Engineer: The target is thiamine diphosphokinase from Synergistales: MGSIITEAFAIERIPPISDEKVLVVAGGKSPSDAWLKTISRQFDVWVADKGIQCCRNIDVVPVAIVGDGDSSSLEDWDWAAERGAKIYRYPKDKDYTDLQLTLMQIGNIYRSPSVFVTAGLGGRLDHTLSNVFSLIWAQRWGVDTLGFIGEDESFILLKDKERLTVHFDEKPFALSLLSLTPRSDGVSLKGVKWELEDVSLKLEEPFAVSNELRKEERDVYLSIKSGCVGVYICLSEKRLKKAGF

The starting binder is a nanobody: EVQLVESGGGLVQPGGSLRLSCAASGRNKTIFAEAWFRQAPGQEREFVAGINLIDGSILYADSVRGRFTNSRDNSKNTLYLQMNSLRAEDTAVYYCAAMITLYYDPKTSPELYDYWGQGTLVTVSS

Backbone model:
């Protein structure tokens, strides 16, 4: 009910993920068509400008497209609009990124949306960092930003008093925790080689990276008392080496 | 939801000045544009000034350009209308309006605004 399922893992959260589930397809590195088609079934799909090509490639009509129309093919926009997609157009010269505008409009449309972003990681480092900070920023606009979900890597946000369970059907290459606030307190991590019990993580001291599941374990349990932690899941070492990691 | 509260209206002589304020509060909705409209007795509501909060651009009706200044204090979430060189024809109820739908350009049509204040009366009379 409140679960989100990929072929590699499923997640559950306390408090539960909303029934109003939104997937934003950003303009970053595209996942495979098969992966995107499968994951999108669980969501209302929204597109930030450049992400429309991904949807068209798999014949998935988004609920909405947000952008200025200059950085995307007009043909792709027309394709979607003819099939019922709502178009939210904005000025070319603006103070906000495509992702930020998309998240703000989602917050106005839905009562209590939970949002994952896909195709928002990879490529230029500055865009990736901007996207991560935009999800933190958007929380004040009525959007429950869950993080990034992808074929080769995911980055899930865990906030004040939240608990997360991840069930892996495919063991990750690495699992890392990063504080996204100056300090995150009461952080616990179970089911891994290097467990944590009620510890503090600091933004500038990234000491909880590159963990592994225990040999027989398929479930990872995370909790936090205060702050915001990013949970990085890497499913493929080869994919990261191809992208220059 | 979004709540808009206007203040600063009153009686003023021709040539005088007034400053209107519109405080926005409410739920976690994002406002993409704010505007002032006015309605004189027996007339339709007309656009006065607007601000696009995405790019900061400001638009004025021709009848007020050069006399009115639209500005915003983002820290107080408050829209201001400085009205100088007031004329009898500026007499109206002034309304603050907010738009939560993303549009390319500032819009002057009242039906595109989602939230409205109760209005504040400005009377310019000798």
């Amino acid at each position: 009910m409140g679960s989100i399922i990929t072929e590699a893992f499923a997640i559950e959260r306390i408090p539960p993920i909303s029934d109003e589930k939104v997937l934003v397809v950003a303009g970053g590195k595209s996942p495979s068509d098969a992966w995107l088609k499968t994951i999108s079934r669980q969501f209302d799909v929204w597109v930030a400008d450049k992400g429309i090509q991904c949807c068209r490639n798999i014949d998935v009509v988004p609920v909405a497209i947000v952008g200025d129309g200059d950085s995307s093919s007009l043909e792709d926009w027309d394709w979607a609009a003819e099939r019922g997609a709502k178009i939210y157009r904005y000025p070319k010269d603006k103070d906000y990124t495509d992702l930020q505008l998309t998240l703000m409009q989602i917050g106005n449309i839905y009562r209590s949306p939970s949002v994952f972003v896909t195709a928002g990681l990879g490529g230029r480092l500055d865009h990736t960092l901007s996207n991560v900070f935009s999800l933190i920023w958007a929380q004040r606009w009525g959007v429950d930003t869950l993080g990034f979900i992808g074929e080769d890597e995911s980055f899930i946000l865990l906030k004040d008093k939240e608990r997360l369970t991840v069930h892996f059907d495919e063991k990750p290459f690495a699992l890392s925790l990063l504080s996204l606030t100056p300090r995150s307190d009461g952080v616990s991590l179970k089911g891994v080689k290097w467990e944590l019990e009620d510890v503090s993580l600091k933004l500038e001291e990234p000491f909880a990276v590159s963990n592994e599941l225990r040999k027989e374990e398929r479930d990872v349990y995370l909790s936090i008392k205060s702050g915001c932690v990013g949970v990085y899941i890497c499913l493929s070492e080869k994919r990261l080496k191809k992208a220059g990691f | 939801e979004v709540q808009l509260v206007e203040s600063g209206g009153g009686l003023v002589q021709p040539g005088g000045s007034l400053r209107l304020s519109c405080a926005a509060s409410g739920r976690n909705k994002t406002i993409f544009a704010e505007a002032w409209f006015r309605q004189a007795p027996g007339q339709e509501r007309e656009f006065v000034a607007g601000i696009n909060l995405i790019d900061g651009s400001i638009l004025y009706a021709d009848s007020v350009r050069g006399r009115f200044t639209n500005s915003r204090d983002n820290s107080k979430n408050t829209l201001y209308l400085q009205m100088n060189s007031l004329r009898a024809e500026d007499t109206a109820v002034y309304y603050c309006a907010a738009m939560i739908t993303l549009y390319y350009d500032p819009k002057t049509s009242p039906e595109l605004y989602d939230y409205w204040g109760q209005g504040t009366l400005v009377t310019v009379s000798s």

Where do they meet?

Analyst: At a target helix bearing Leu101, Met104, Gln105 and Asn108, a strand running from Tyr88 to Tyr90, and the loop after it. The binder's CDR1 lies against the helix, CDR2 against the loop, and CDR3 spans helix and strand. Numbering is sequential along each chain, not by an antibody scheme. All structures and outcomes here are computed, not measured.

Engineer: Say whether T30V/Y103I raises predicted binding.

Analyst: It does, and this mutant becomes the current lead. Binder Val30 keeps threonine's contact with target Met104 and its backbone hydrogen bond to Asn108, and adds Trp141. Trading a hydroxyl for a methyl plausibly suits those nonpolar neighbours, though the two substitutions aren't separated. Binder Tyr103 only grazed the strand, and Ile103 has no lasting contact. Binder Asp55 loses target Pro91.

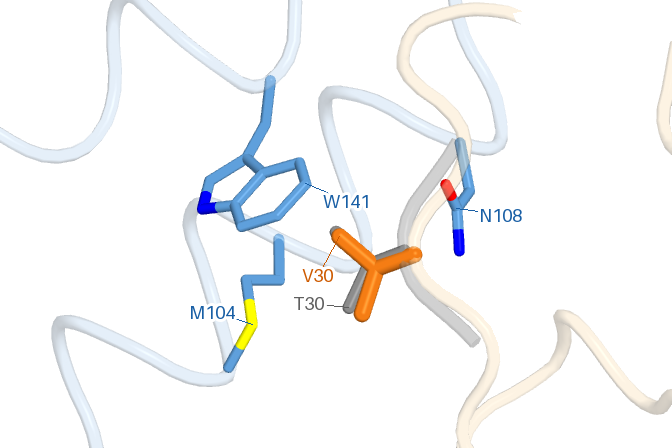
T30V beside target Met104, Asn108 and Trp141, with the old side chain gray, the new one orange and target residues blue. Throughout, dashed lines are the polar contacts of just the one model drawn; a bond that most other predictions lack is treated as absent in the text.

Engineer: Does K29R/F32Y push predicted affinity up or down?

Analyst: Down, so the current lead stays. Binder Arg29 still touches target Asn108 but lacks lysine's hydrogen bond to its backbone. Tyr32 hydrogen-bonds to target Gln105 instead of resting against it and Met104, while binder Ile100 loses its backbone bond to Gln105. The new polar contacts apparently don't repay those losses.

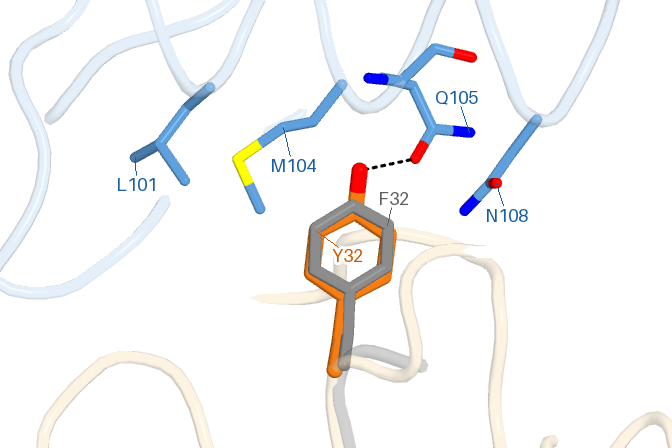
F32Y with target Leu101, Met104, Gln105 and Asn108.

Engineer: Does F32D/Y104Q/K107S leave predicted binding unchanged?

Analyst: No, it falls sharply, and no reliable complex emerges. The binder gives up two aromatic rings, Phe32 against target Met104 and Gln105, and Tyr104 against Tyr90 and Pro91. Lys107 had no stable contact. A charge beside the methionine could be costly, but that is inference.

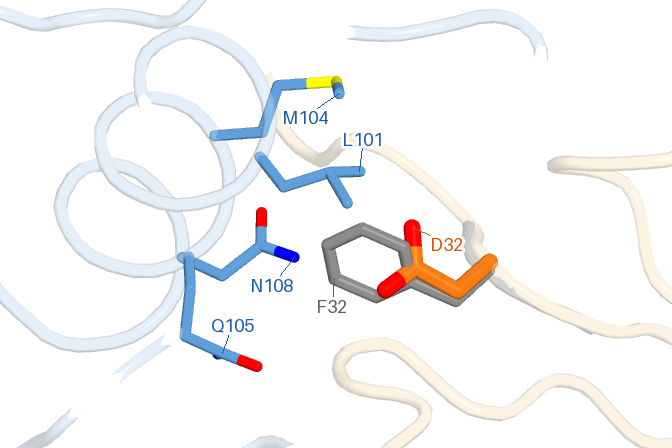
F32D, overlaid on the earlier design's pose, with target Leu101, Met104, Gln105 and Asn108.

Engineer: Say whether V30L/I103V improves binding in the model.

Analyst: It doesn't; it lowers it greatly, leaving the pose uncertain. Binder Val30 sat against target Met104 and Trp141, where leucine may be too long. Ile103 had no steady partner, though shortening it could affect its loop.

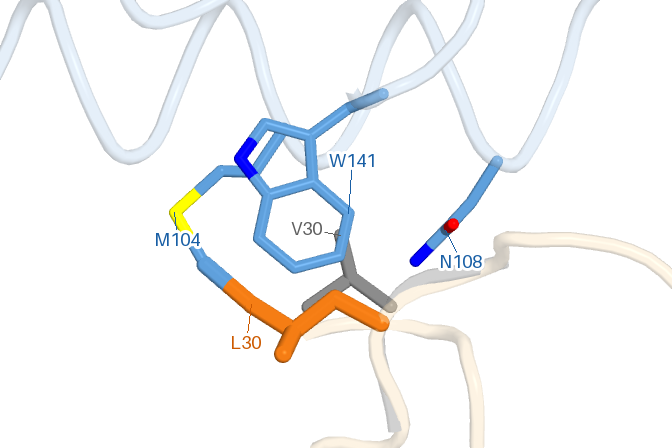
V30L with target Met104, Asn108 and Trp141.

Engineer: Which way does M99G/K107R move the expected affinity?

Analyst: Up, and both substitutions carry forward. Neither binder position holds a steady contact before or after, so the contacts don't explain the gain.

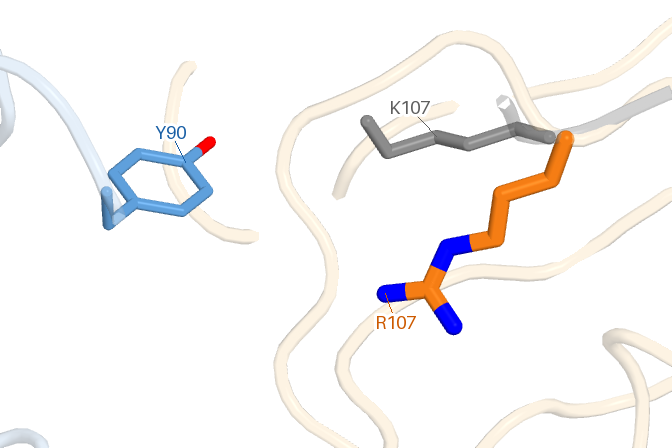
K107R near target Tyr90.

Engineer: Is computed binding the same with E34M/Y104D/R107Q?

Analyst: No, it rises, making this the current lead. Binder Tyr104 lay against target Tyr90 and Pro91; Asp104 lies against Arg89 and Tyr90, where its negative charge may suit the arginine. Binder Ile103 gains a backbone-to-backbone hydrogen bond with Arg89. In CDR2, Ile54 and Asp55 pick up target Pro91, while Ile54 leaves Tyr90 and Tyr96. Binder positions 34 and 107 remain without steady contacts, but may share the credit.

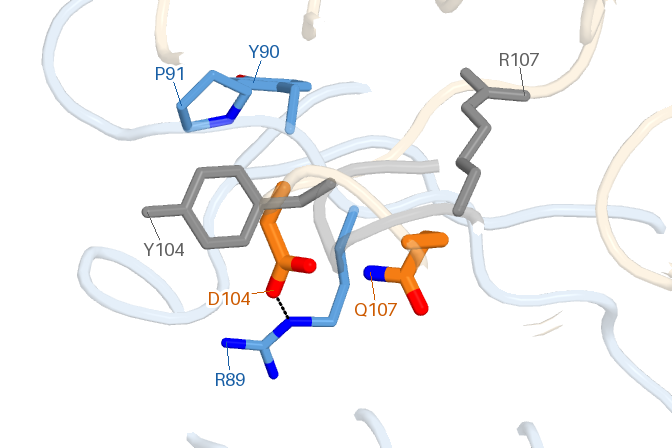
Y104D and R107Q with target Arg89, Tyr90 and Pro91.

Engineer: Tell me whether A33G/D105E/P106V raises predicted binding.

Analyst: It does, and the current lead takes all three. None of these binder positions contacts the target consistently, before or after. However, binder Asp104 gains a main-chain hydrogen bond with target Arg89. Perhaps the altered loop settles better along the strand.

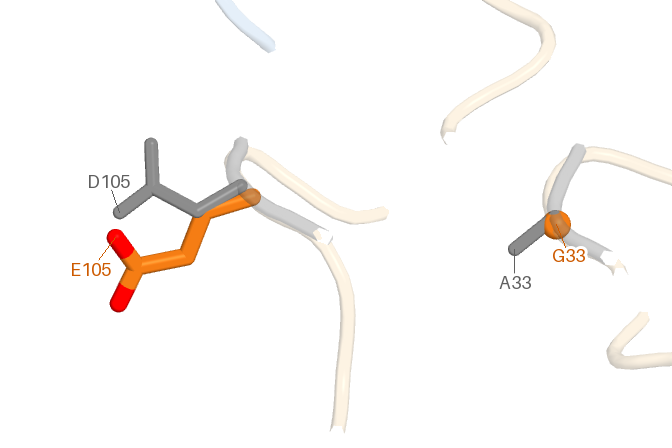
A33G and D105E, with no target residue close enough to draw.

Engineer: Does F32S/I100M send modelled affinity up or down?

Analyst: Far down, with no dependable pose. Serine is too small to cover target Met104 and Gln105 as binder Phe32 did. Binder Ile100 touched Asn108 and bonded through its backbone to Gln105 and Asn108. Methionine has the same backbone atoms, but its flexible, unbranched side chain may position them less well.

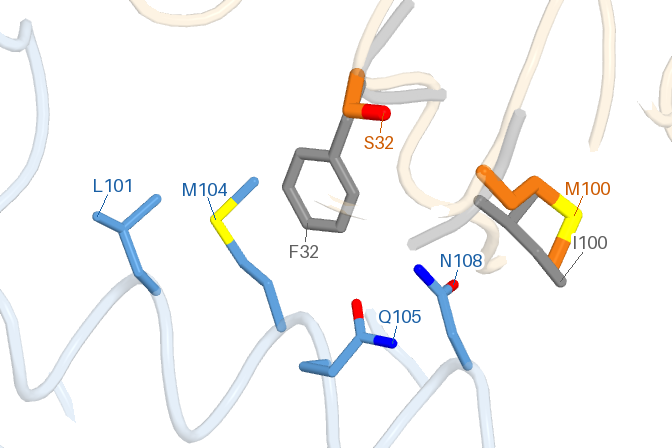
I100M and F32S with target Leu101, Met104, Gln105 and Asn108.

Engineer: Does N28F/F32Q/D104S leave expected binding where it is?

Analyst: No, it drops steeply, and the binder can't be placed with confidence. Binder Asn28 only brushed target Asn108, Arg140 and Trp141. The likelier costs are losing Phe32's ring against the helix and Asp104's charge beside target Arg89.

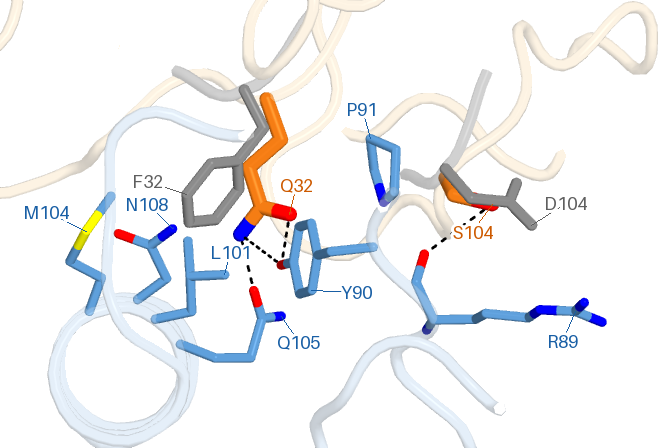
F32Q and D104S with target Arg89, Tyr90, Pro91, Leu101, Met104, Gln105 and Asn108.

Engineer: Say whether K29F/V30S/F32G strengthens predicted binding.

Analyst: It doesn't; it weakens it severely, with no trustworthy complex. On the binder, Phe29 can't supply lysine's hydrogen bond to the backbone of target Asn108, Ser30 offers Met104 and Trp141 less surface, and Gly32 has no side chain. Much of CDR1's hold probably goes at once.

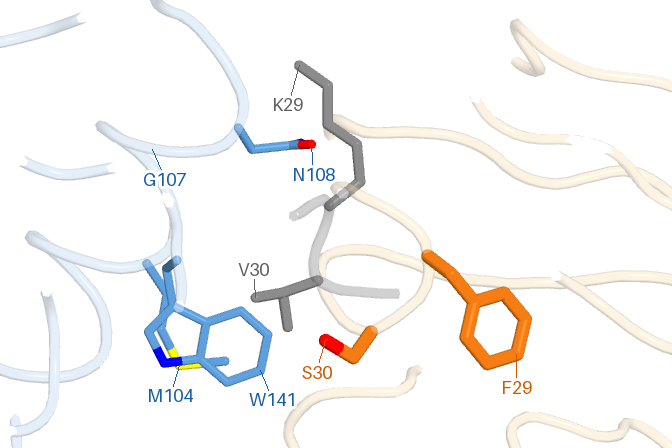
V30S and K29F with target Met104, Gly107, Asn108 and Trp141.

Engineer: What's your view of V30I/L102F: predicted affinity up or down?

Analyst: Down by a wide margin, and the pose is unresolved. Binder Leu102 nestled among target Tyr88, Tyr90, Leu101 and Gln105, its backbone bonded to Gln105. Phenylalanine may crowd that hollow, as isoleucine at binder position 30 may crowd target Met104 and Trp141.

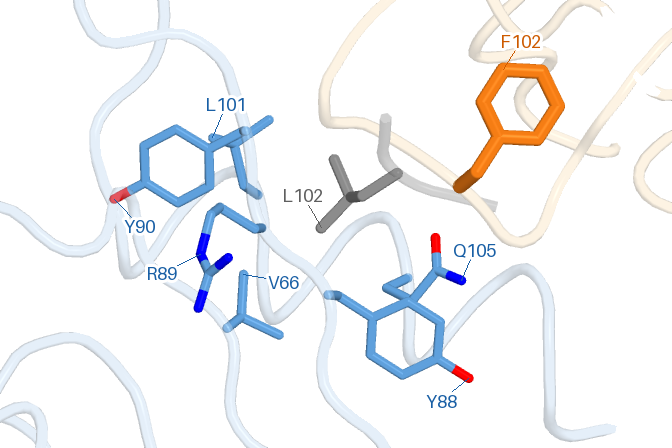
L102F with target Val66, Tyr88, Arg89, Tyr90, Leu101 and Gln105.

Engineer: Does V30N/I103Y leave modelled binding unchanged?

Analyst: No, it goes up, and this becomes the current lead. Binder Asn30 keeps valine's contacts and adds hydrogen bonds to the backbones of target Met104 and Trp141, and to Asn108. A compact amide seems well suited to these polar groups. The restored binder Tyr103 bonds to Arg89 through its backbone, as isoleucine did. Binder Ile54 regains target Tyr96, while Leu102 loses Tyr90. Asn30 is the likelier contributor, but isn't tested alone.

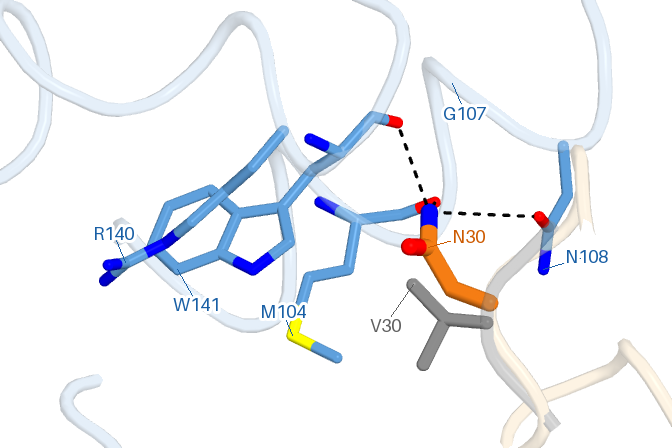
V30N with target Met104, Gly107, Asn108, Arg140 and Trp141.

Engineer: Say whether K29N/I54D raises computed binding.

Analyst: It doesn't; it lowers it drastically, with no convincing pose. Binder Ile54 lay among target Pro91, Tyr96 and Leu101, with a backbone bond to Asp95. Aspartate would bring charge to that largely nonpolar patch, near another acid. Binder Asn29 may also be too short to reach the backbone of target Asn108.

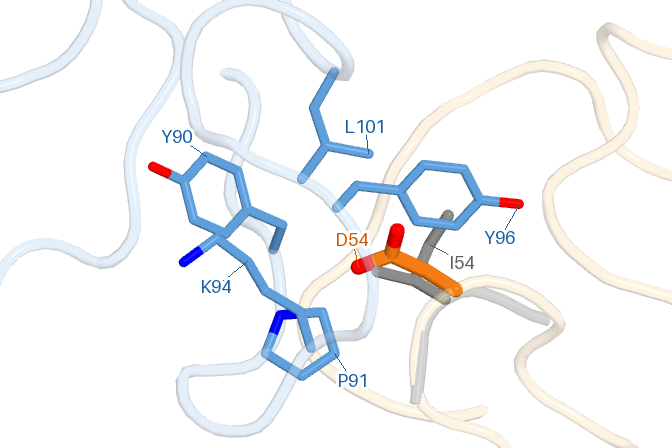
I54D, overlaid on the earlier design's pose, with target Tyr90, Pro91, Lys94, Tyr96 and Leu101.

Engineer: Does F32H/I100N move expected affinity up or down?

Analyst: Steeply down, without a credible complex. Binder Phe32 covered target Met104 and Gln105, and Ile100 leaned on Asn108. Histidine keeps a ring, but a smaller, more polar one, and asparagine replaces a greasy side chain with an amide. Either could loosen the hold on the helix.

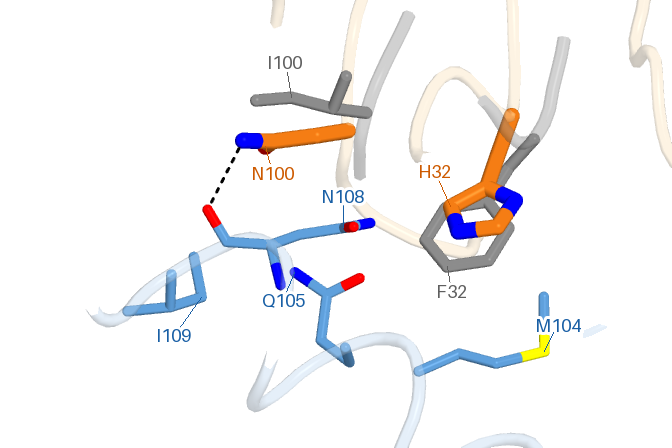
I100N and F32H with target Met104, Gln105, Asn108 and Ile109.

Engineer: Is predicted binding unaffected by L53T/L102R/D104E?

Analyst: No, it falls a long way, and placement is uncertain. Binder Leu53 hardly reached target Tyr96. Arg102 would put a long, charged chain where leucine fitted against target Tyr88, Leu101 and Gln105. Binder Glu104 keeps aspartate's charge, but its extra length may fit poorly beside target Arg89 and Tyr90.

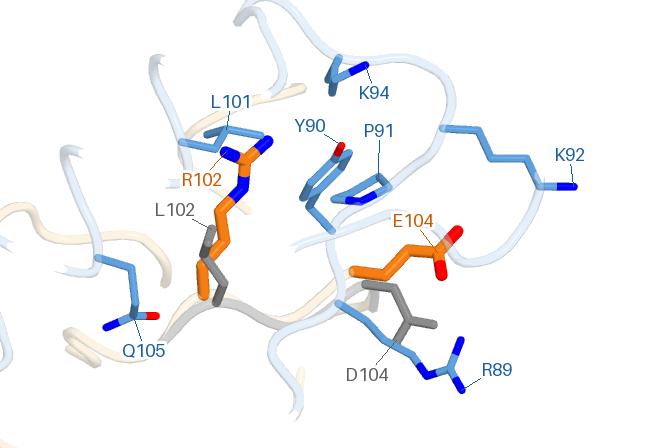
L102R and D104E, overlaid on the earlier design's pose, with target Arg89, Tyr90, Pro91, Lys92, Lys94, Leu101 and Gln105.

Engineer: Which design is best overall?

Analyst: The V30N/I103Y mutant. Relative to the start it carries T30N/A33G/E34M/M99G/Y104D/D105E/P106V/K107Q, and it is predicted to bind far better, with a confidently modelled interface.

Its sequence is: EVQLVESGGGLVQPGGSLRLSCAASGRNKNIFGMAWFRQAPGQEREFVAGINLIDGSILYADSVRGRFTNSRDNSKNTLYLQMNSLRAEDTAVYYCAAGITLYDEVQTSPELYDYWGQGTLVTVSS

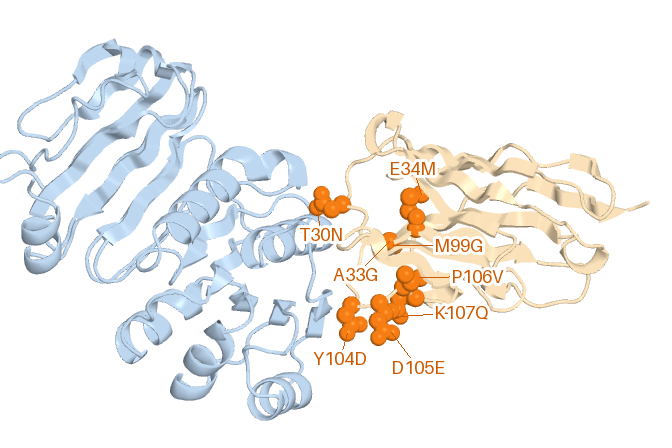
The whole final complex, with the target pale blue, the binder pale orange and side chains that differ from the start as orange spheres.

Engineer: What does this target want from a binder?

Analyst: Along the target's helix, the predictions favor binder Lys29 reaching the backbone of Asn108, a compact residue at 30, preferably hydrogen-bonding asparagine, Phe32 over Met104 and Gln105, and Ile100 with its backbone bonded to Gln105 and Asn108. They favor nonpolar Leu102 against target Tyr88 and Leu101, and Ile54 against Pro91 and Tyr96. At the strand, they favor binder positions 103 and 104 pairing their backbones with Arg89, with a short acidic side chain at 104.

They disfavor mutants that replace binder Phe32, Lys29 or Ile100, put charge at 54 or 102, or add bulkier hydrophobic side chains at 30 or 102. Every mutant combines substitutions, so these individual preferences remain inferences.